Biochemist: The target is dTDP-4-dehydrorhamnose 3,5-epimerase from Pseudomonadota: MKLRSAHASGWALFSAAVHRDERGWLMEALRIDALRAHAGPVQIVQQNLSHSRRGVLRGLHYQLGAPQGKVVQVLAGRVHDVIVDLRRGSPDLGTSFALELCAADAQMLWVPPGFAHGFLALEDSLLLYGLTQAWDARLDRAIRWDSPGLAIEWPLAGAEPILSERDRRAPTFGEAELFEHGAFDDGPHSTG

The starting minibinder is: VERILPKDADGDPVEAERKPDPKDPDLREIRIRDKKKRRKIIVRTRKDPTKEEIKRLVAKLQID

Predicted starting complex, target first:
Amino acid sequence: MKLRSAHASGWALFSAAVHRDERGWLMEALRIDALRAHAGPVQIVQQNLSHSRRGVLRGLHYQLGAPQGKVVQVLAGRVHDVIVDLRRGSPDLGTSFALELCAADAQMLWVPPGFAHGFLALEDSLLLYGLTQAWDARLDRAIRWDSPGLAIEWPLAGAEPILSERDRRAPTFGEAELFEHGAFDDGPHSTG
Amino acid sequence: VERILPKDADGDPVEAERKPDPKDPDLREIRIRDKKKRRKIIVRTRKDPTKEEIKRLVAKLQID
């Protein structure tokens, strides 16, 4: 698993070596040692699998109280993937990063705790998410995909995105509850 | 629009453009295109990154 891109805010893009022959292919989809070299002593405690039709937009999602790091992989299809720094006190607060992720490139995106995550399915897509904290409905939060303060350009080509009711009604970035100063600063081994 | 021609980790030239948003003068869009490696990253930020910060981001954009 090889590092391809990284930013000082903490996100990283990795790729896997794909071993191909006449029978098909095999790859190491996740190497936790390579992830930990970048992210510190993280552990994947839950995995979610989703299928999204072309035009579905999910996000922007994050979890307060028990913040989640995420390992995002596209197993089939192609997405416009967006992450946003939501940490008060970060020099990158409100900065968004957009990447196209596709199954053919054998990529893994590390989204550190303190970021929101979302994507637009550019074709029917199957996504696997590894989570460093279990999902908790009471702590789960969303920020509206079209928040003016973020000004994310989604490649919709004039179409309306297909949204869940939750994502449609999410607060804007200006209204949303964010990670407060010191949210991750809770002693030597805090893992919020 | 400012065009920056940084090099990636292999020394290959990459296109990077920095432009203000037409509706919000404090917002900057940085588009990074590496046609050889078929990579595009879009950054939208209120922190106007320096040329050196953009070069460092691009220098880590390596896929083989």
């Amino acid at each position: 698993m090889k590092l391809r891109s990284a930013h000082a805010s903490g996100w990283a893009l990795f790729s896997a070596a794909v071993h191909r022959d006449e029978r098909g292919w095999l790859m190491e989809a996740l190497r936790i040692d390579a992830l930990r070299a970048h992210a510190g002593p993280v552990q994947i405690v839950q995995q979610n699998l989703s299928h999204s039709r072309r035009g579905v937009l999910r996000g922007l999602h994050y979890q307060l109280g028990a913040p989640q790091g995420k390992v995002v992989q596209v197993l089939a299809g192609r997405v416009h993937d967006v992450i946003v720094d939501l940490r008060r006190g970060s020099p990158d607060l409100g900065t968004s990063f957009a990447l196209e992720l596709c199954a053919a490139d054998a990529q893994m995106l590390w989204v550190p705790p303190g970021f929101a995550h979302g994507f637009l399915a550019l074709e029917d897509s199957l996504l696997l998410y590894g989570l460093t904290q279990a999902w908790d409905a009471r702590l789960d939060r969303a920020i509206r995909w079209d928040s003016p303060g973020l000004a994310i350009e989604w490649p919709l080509a004039g179409a309306e995105p297909i949204l869940s009711e939750r994502d449609r009604r999410a607060p804007t970035f200006g209204e949303a509850e964010l990670f407060e100063h010191g949210a991750f600063d809770d002693g030597p081994h805090s893992t919020g | 629009v400012e065009r920056i021609l940084p090099k990636d980790a292999d020394g290959d030239p990459v296109e990077a453009e920095r432009k203000p948003d037409p509706k919000d003068p404090d917002l900057r869009e940085i588009r990074i295109r590496d046609k050889k490696k078929r990579r595009k990253i879009i950054v939208r930020t209120r922190k106007d990154p320096t040329k050196e910060e953009i070069k460092r981001l691009v220098a880590k954009l390596q896929i083989d």

Structural biologist: All structures and outcomes here are computed predictions, untested by experiment.

Biochemist: Does R44Y make the binder bind the target better?

Structural biologist: No, it is predicted to bind far worse. The binder's Arg44 sits in its fourth strand, pairs backbones with target Ser96, and both rests against target Ala151 and hydrogen-bonds to its backbone. A rigid tyrosine may not reproduce that flexible reach, but the candidate has no reliable placement from which to tell.

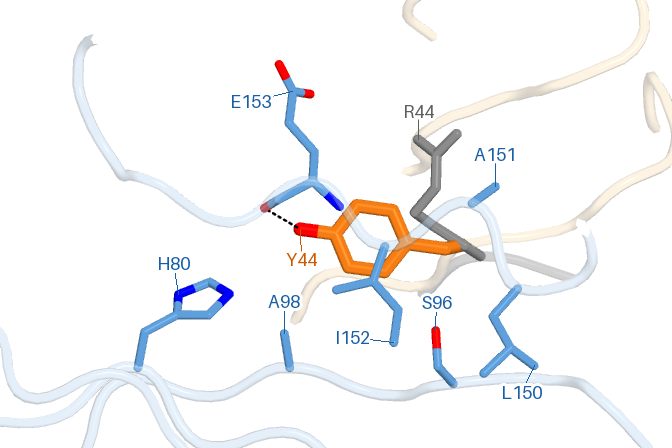
R44Y near target Ser96 and Ala151, with the old side chain gray, the new one orange and target residues blue. These views use one predicted model apiece and draw its polar contacts as dashes; the discussion ignores those that don't recur across predictions.

Biochemist: In which direction does D64W push binding?

Structural biologist: Nowhere much, by the prediction. The binder's terminal Asp64 forms a salt bridge with target Lys2, whereas tryptophan only grazes target Arg4 and Ser5. That charge pair seems dispensable, and we keep the starting design.

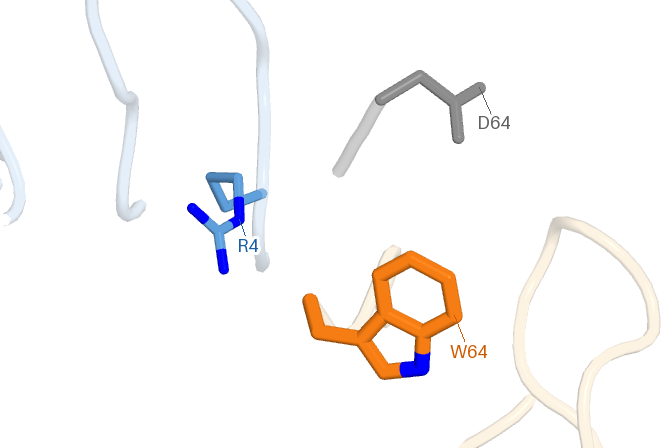
D64W near target Arg4, with the old binder laid onto the new pose.

Biochemist: True or false: L27Y strengthens binding.

Structural biologist: False; predicted binding gets weaker. Leu27, in a binder loop, just brushes target Ala151. With tyrosine the complex is uncertain, so crowding by the larger ring is only a guess.

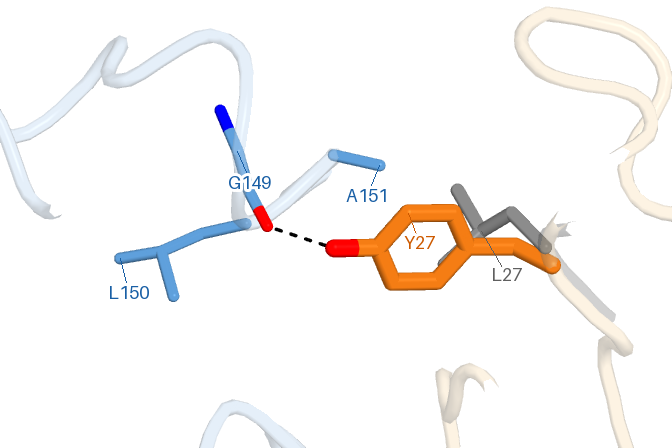
L27Y beside target Gly149, Leu150 and Ala151.

Biochemist: Is R44Y/K60E/D64Y worse at binding than the incumbent, our best design so far?

Structural biologist: Yes, it is predicted to be worse. It replaces the binder's Arg44 again, along with Asp64 and helix residue Lys60, which lightly touches target Arg4, Ser5 and Ala6. No dependable binding arrangement emerges, and I can't divide the blame among the mutations.

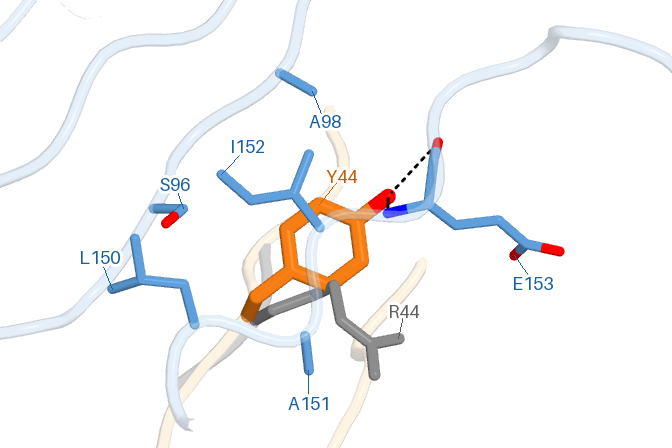
R44Y with target Ser96, Ala98 and Leu150 through Glu153.

Biochemist: Does I42F raise, lower or preserve binding?

Structural biologist: It lowers predicted binding. The binder's Ile42, in the fourth strand, pairs backbones with target Ala98. Beta-branched residues such as isoleucine favor strands, so phenylalanine may support that pairing less well or be too bulky. The candidate's position is too uncertain to decide.

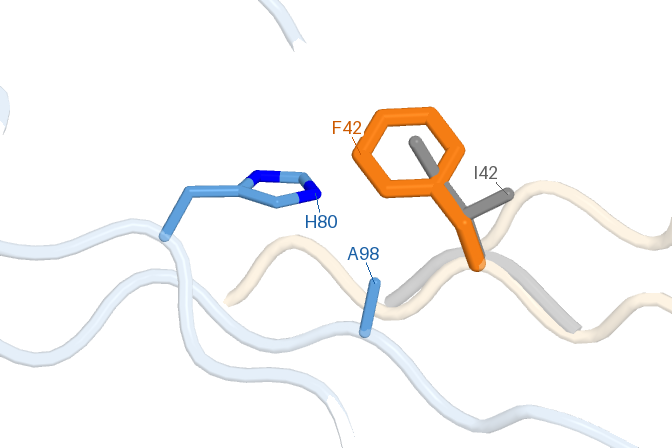
I42F near target His80 and Ala98.

Biochemist: Would R44Y/Q62F/I63N tighten or loosen the grip?

Structural biologist: Neither, likely; predicted binding is about level, so the incumbent stays. Binder Tyr44 keeps the pairing with target Ser96, lies against Ser96, Ala151 and Ile152, and hydrogen-bonds to the Glu153 backbone. In the binder's tail, Phe62 loses glutamine's backbone pairing with target Arg4, while Asn63 settles against target Leu3. Elsewhere, binder Leu61 gains backbone pairing with target Ala6, and binder Thr45 stops packing against target Thr95. Gains and losses may cancel.

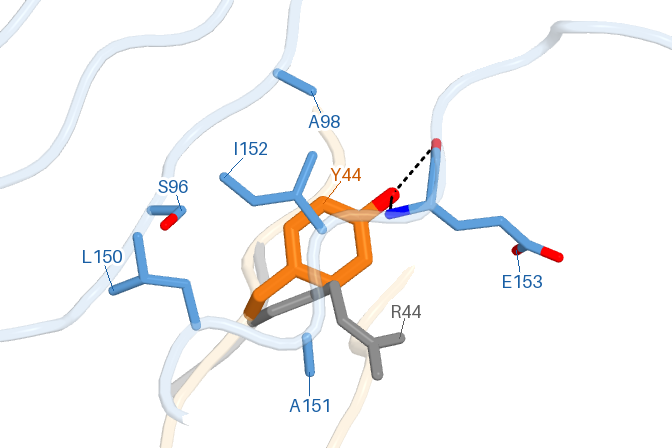
R44Y among target Ser96, Ala151, Ile152 and Glu153.

Biochemist: Does L5T/P6I/K60E improve binding?

Structural biologist: Yes, predicted binding goes up greatly, and this becomes the incumbent. Binder positions 5 and 6, in the first strand, make no lasting target contact before or after. Glu60 pairs backbones with target Ala6, where lysine only brushed the surface. Binder Ile63 gains packing against target Ser5, though binder Ile41 leaves target Leu99. Removing a positive charge near target Arg4 could help, as could replacing a proline in a strand, but no mutation is tested alone.

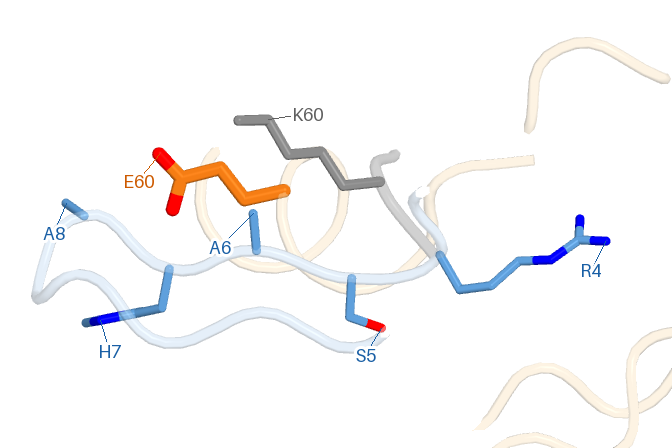
K60E alongside target Arg4 through Ala8.

Biochemist: Which way does I42Y/V43H/D64Q move binding?

Structural biologist: Sharply downward in the prediction, with no trustworthy complex. In the incumbent, Ile42 pairs with target Ala98, Val43 nestles against target Phe97, and Asp64 now only skims target Lys2 and Arg4. I suspect the strand mutations: an aromatic at 42 fared poorly before, and histidine is a more polar partner for phenylalanine than valine is.

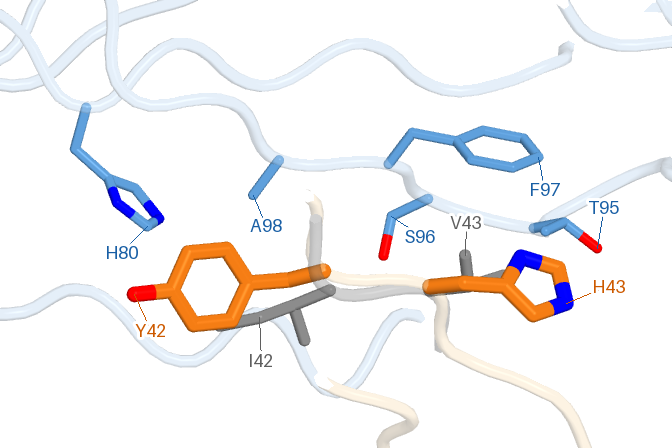
I42Y/V43H near target His80 and Thr95 through Ala98.

Biochemist: True or false: R39I/I63Q/D64H strengthens binding.

Structural biologist: False; it is expected to weaken. Binder Arg39, in the fourth strand, hydrogen-bonds to the backbone of target Arg4 despite their like charges; isoleucine only packs there. Binder Ile63 lies along target Leu3, Arg4 and Ser5 and pairs backbones with Arg4, whereas glutamine merely grazes Leu3. The new His64 rests on that leucine, but binder Glu60 loses its pairing with target Ala6. The hold on this target strand appears to slip.

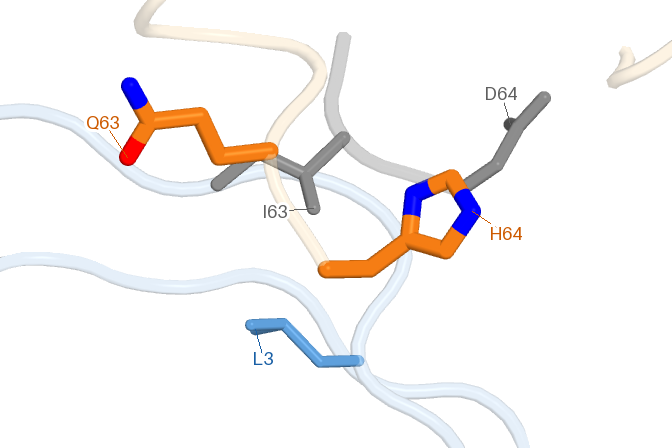
I63Q/D64H near target Leu3, with the old binder laid onto the new pose.

Biochemist: Is K23L/L27M/I63R worse than the incumbent?

Structural biologist: Yes, the prediction is worse. Binder loop position 23 has no steady contact either way, and Met27 sits more firmly against target Ala151 than leucine did. Binder Arg63 keeps the backbone pairing with target Arg4 but loses the packing on Ser5. Placing another positive charge beside that arginine may also cost something.

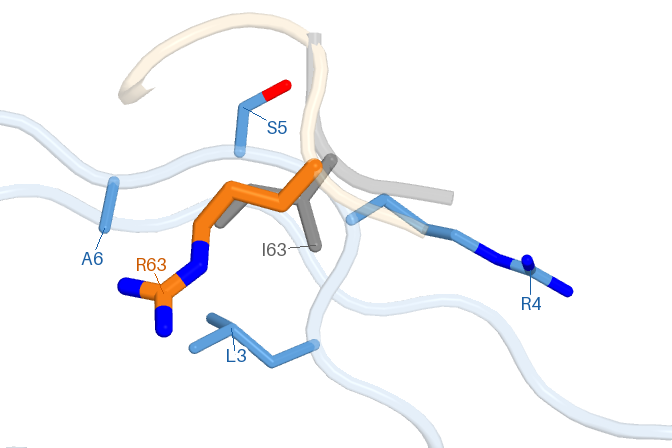
I63R beside target Leu3 through Ala6.

Biochemist: Does L27K/K47Q/I63V raise, lower or preserve binding?

Structural biologist: It lowers predicted binding a great deal. Binder Lys27 gains hydrogen bonds to the backbones of target Gly94, Gly149 and Leu150. Binder loop residue Lys47 had a salt bridge with target Asp92; glutamine instead hydrogen-bonds to Asp92 and the Pro91 backbone. Binder Val63 keeps its backbone pairing but packs only against target Leu3, and binder Arg44 stops packing against target Ala151. New hydrogen bonds, which must displace water, may not repay the lost packing and charge pair.

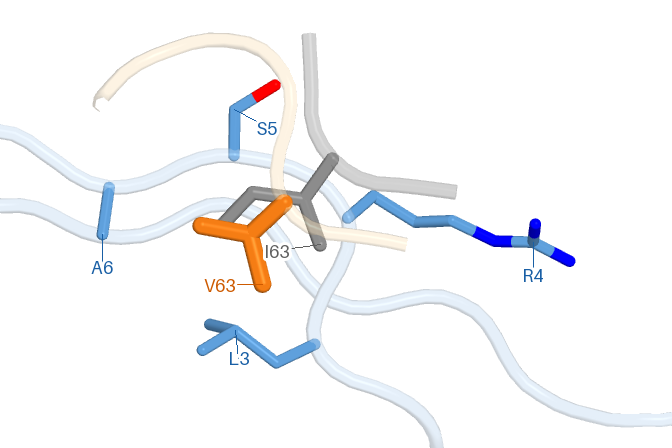
I63V beside target Leu3 through Ala6.

Biochemist: Would R39Q/R44D/L61Q tighten or loosen the grip?

Structural biologist: Loosen it considerably, according to the prediction, which finds no convincing fit. Both binder arginines hydrogen-bond to the target backbone, and aspartate at 44 would bring negative charge near target Glu153. Binder helix residue Leu61 rests against target Trp11, a hydrophobic contact that glutamine is less suited to. Any of these could be responsible.

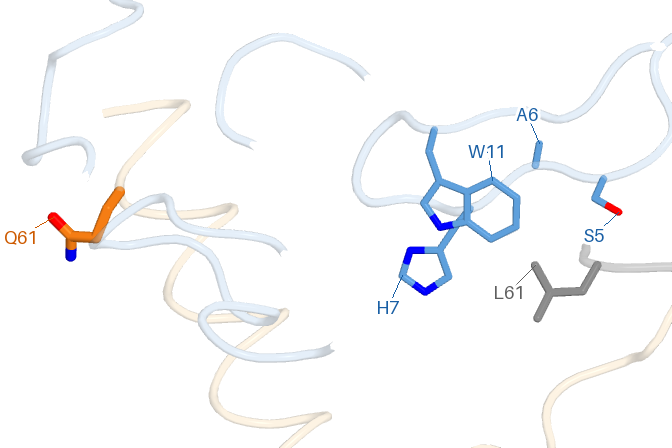
L61Q near target Ser5, Ala6, His7 and Trp11, with the variant laid onto the earlier design's pose.

Biochemist: Does V43L/E60W/I63L make it bind better?

Structural biologist: No, predicted binding is far worse, and the placement is unreliable. Binder Val43 meets target Phe97, while binder Glu60 and Ile63 pair with target Ala6 and Arg4. The leucines stay hydrophobic but lack beta branching, and tryptophan swaps charge for bulk. Shape may matter here, though the effects can't be separated.

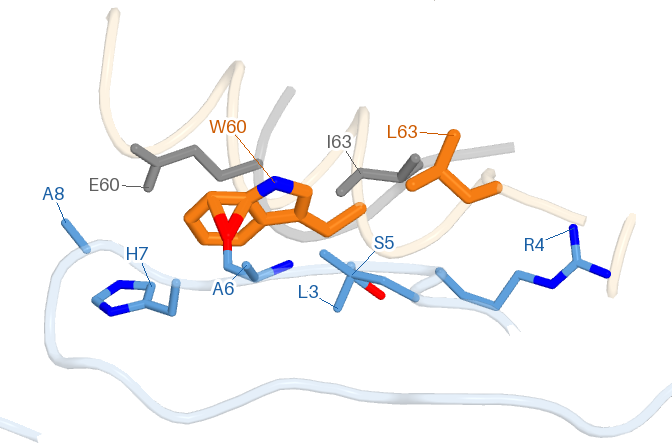
I63L and E60W along target Leu3 through Ala8.

Biochemist: In which direction does Q62L push binding?

Structural biologist: Upward in the prediction, making this the new incumbent. At this position in the binder's tail, glutamine and leucine both only graze target Arg4, so the direct contact doesn't explain it. Binder Arg39 gains a hydrogen bond to target Ser5, and binder Leu61 gains packing against target His7. Leucine may help its neighbors settle.

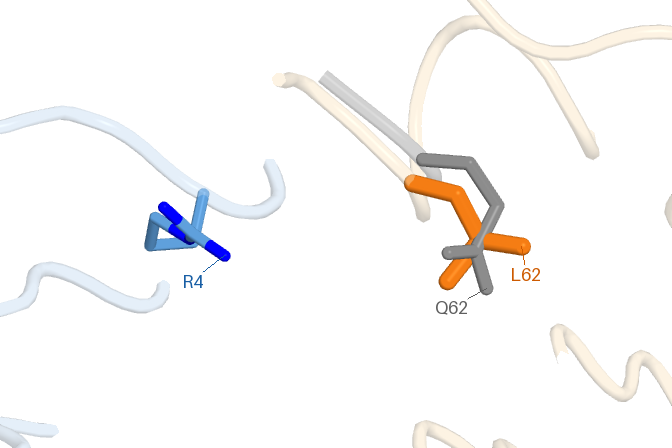
Q62L near target Arg4.

Biochemist: True or false: D21N/L57Q/E60F strengthens binding.

Structural biologist: False; predicted binding is much weaker. Binder loop residue Asn21 hydrogen-bonds to the backbone of target Ala151, which aspartate only brushed. In the binder's helix, Gln57 loses leucine's faint contact with target His7, while Phe60 keeps the pairing with target Ala6 and adds packing against Ala6 and His7. Meanwhile binder Arg44 abandons target Ala151 for Ile152 and a salt bridge with Glu153, and binder Arg39 stops packing against target Arg4. Those shifts, or the lost negative charges, may outweigh the additions.

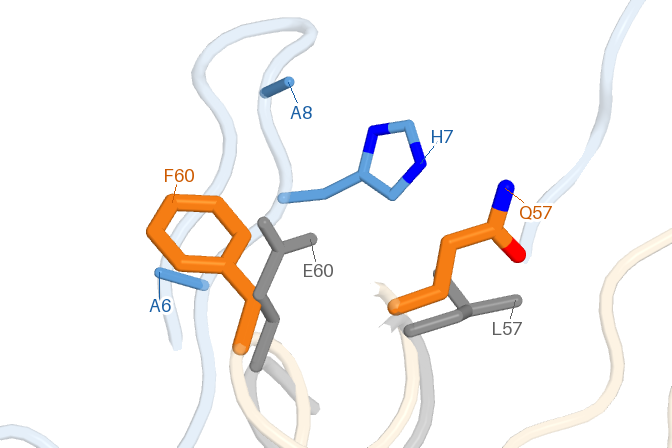
E60F and L57Q near target Ala6, His7 and Ala8.

Biochemist: Is R44Y, made on the current incumbent, worse at binding?

Structural biologist: Yes, it is predicted to be worse. Binder Tyr44 again pairs with target Ser96 and lies against Ser96, Ala151 and Ile152, trading arginine's hydrogen bond to the Ala151 backbone for one to the Glu153 backbone. Binder Arg31 also loses its salt bridge with target Glu153. Tyrosine can fit, then, but arginine seems to suit this loop better.

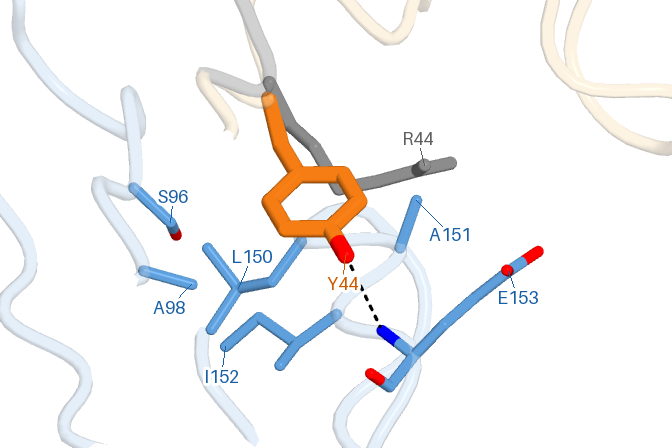
R44Y with target Ser96, Ala98 and Leu150 through Glu153.

Biochemist: Which design comes out best overall?

Structural biologist: The one carrying L5T/P6I/K60E/Q62L, which has a confidently modelled interface and is predicted to bind far better than the start.

Its sequence is: VERITIKDADGDPVEAERKPDPKDPDLREIRIRDKKKRRKIIVRTRKDPTKEEIKRLVAELLID

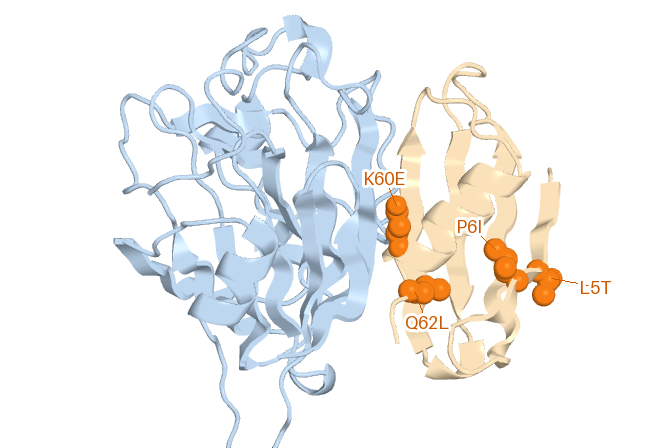
The final complex, with the target pale blue, the binder pale orange and side chains that differ from the start as orange spheres.

Biochemist: What does this target want from a binder?

Structural biologist: The predictions favor backbone pairing with two target strands. Along target Thr95 through Ala98, they favor compact, beta-branched binder residues: Ile42 opposite Ala98, Val43 against Phe97 and Thr45 hydrogen-bonding to Thr95. Binder Arg44 pairs with target Ser96 and reaches Ala151, with Leu27 alongside. On the flanks, the binder's positive Arg31 and Lys47 meet target Glu153 and Asp92.

Along target Leu3 through His7, they favor binder Glu60 and Ile63 for backbone pairing, Arg39 for hydrogen bonds, and hydrophobic Leu61 against target His7 and Trp11. Leucine at binder position 62 seems to help indirectly, while the salt bridge from position 64 looks optional. Thr5 and Ile6 stay in the binder, though their contribution is unresolved.

The predictions argue against aromatics at binder positions 27, 42 and 44. More tentatively, since those mutations come in groups, they discourage bulky rings at 60 and replacing Val43 or Ile63. Extra contacts do not reliably improve predicted binding, especially when established ones are lost.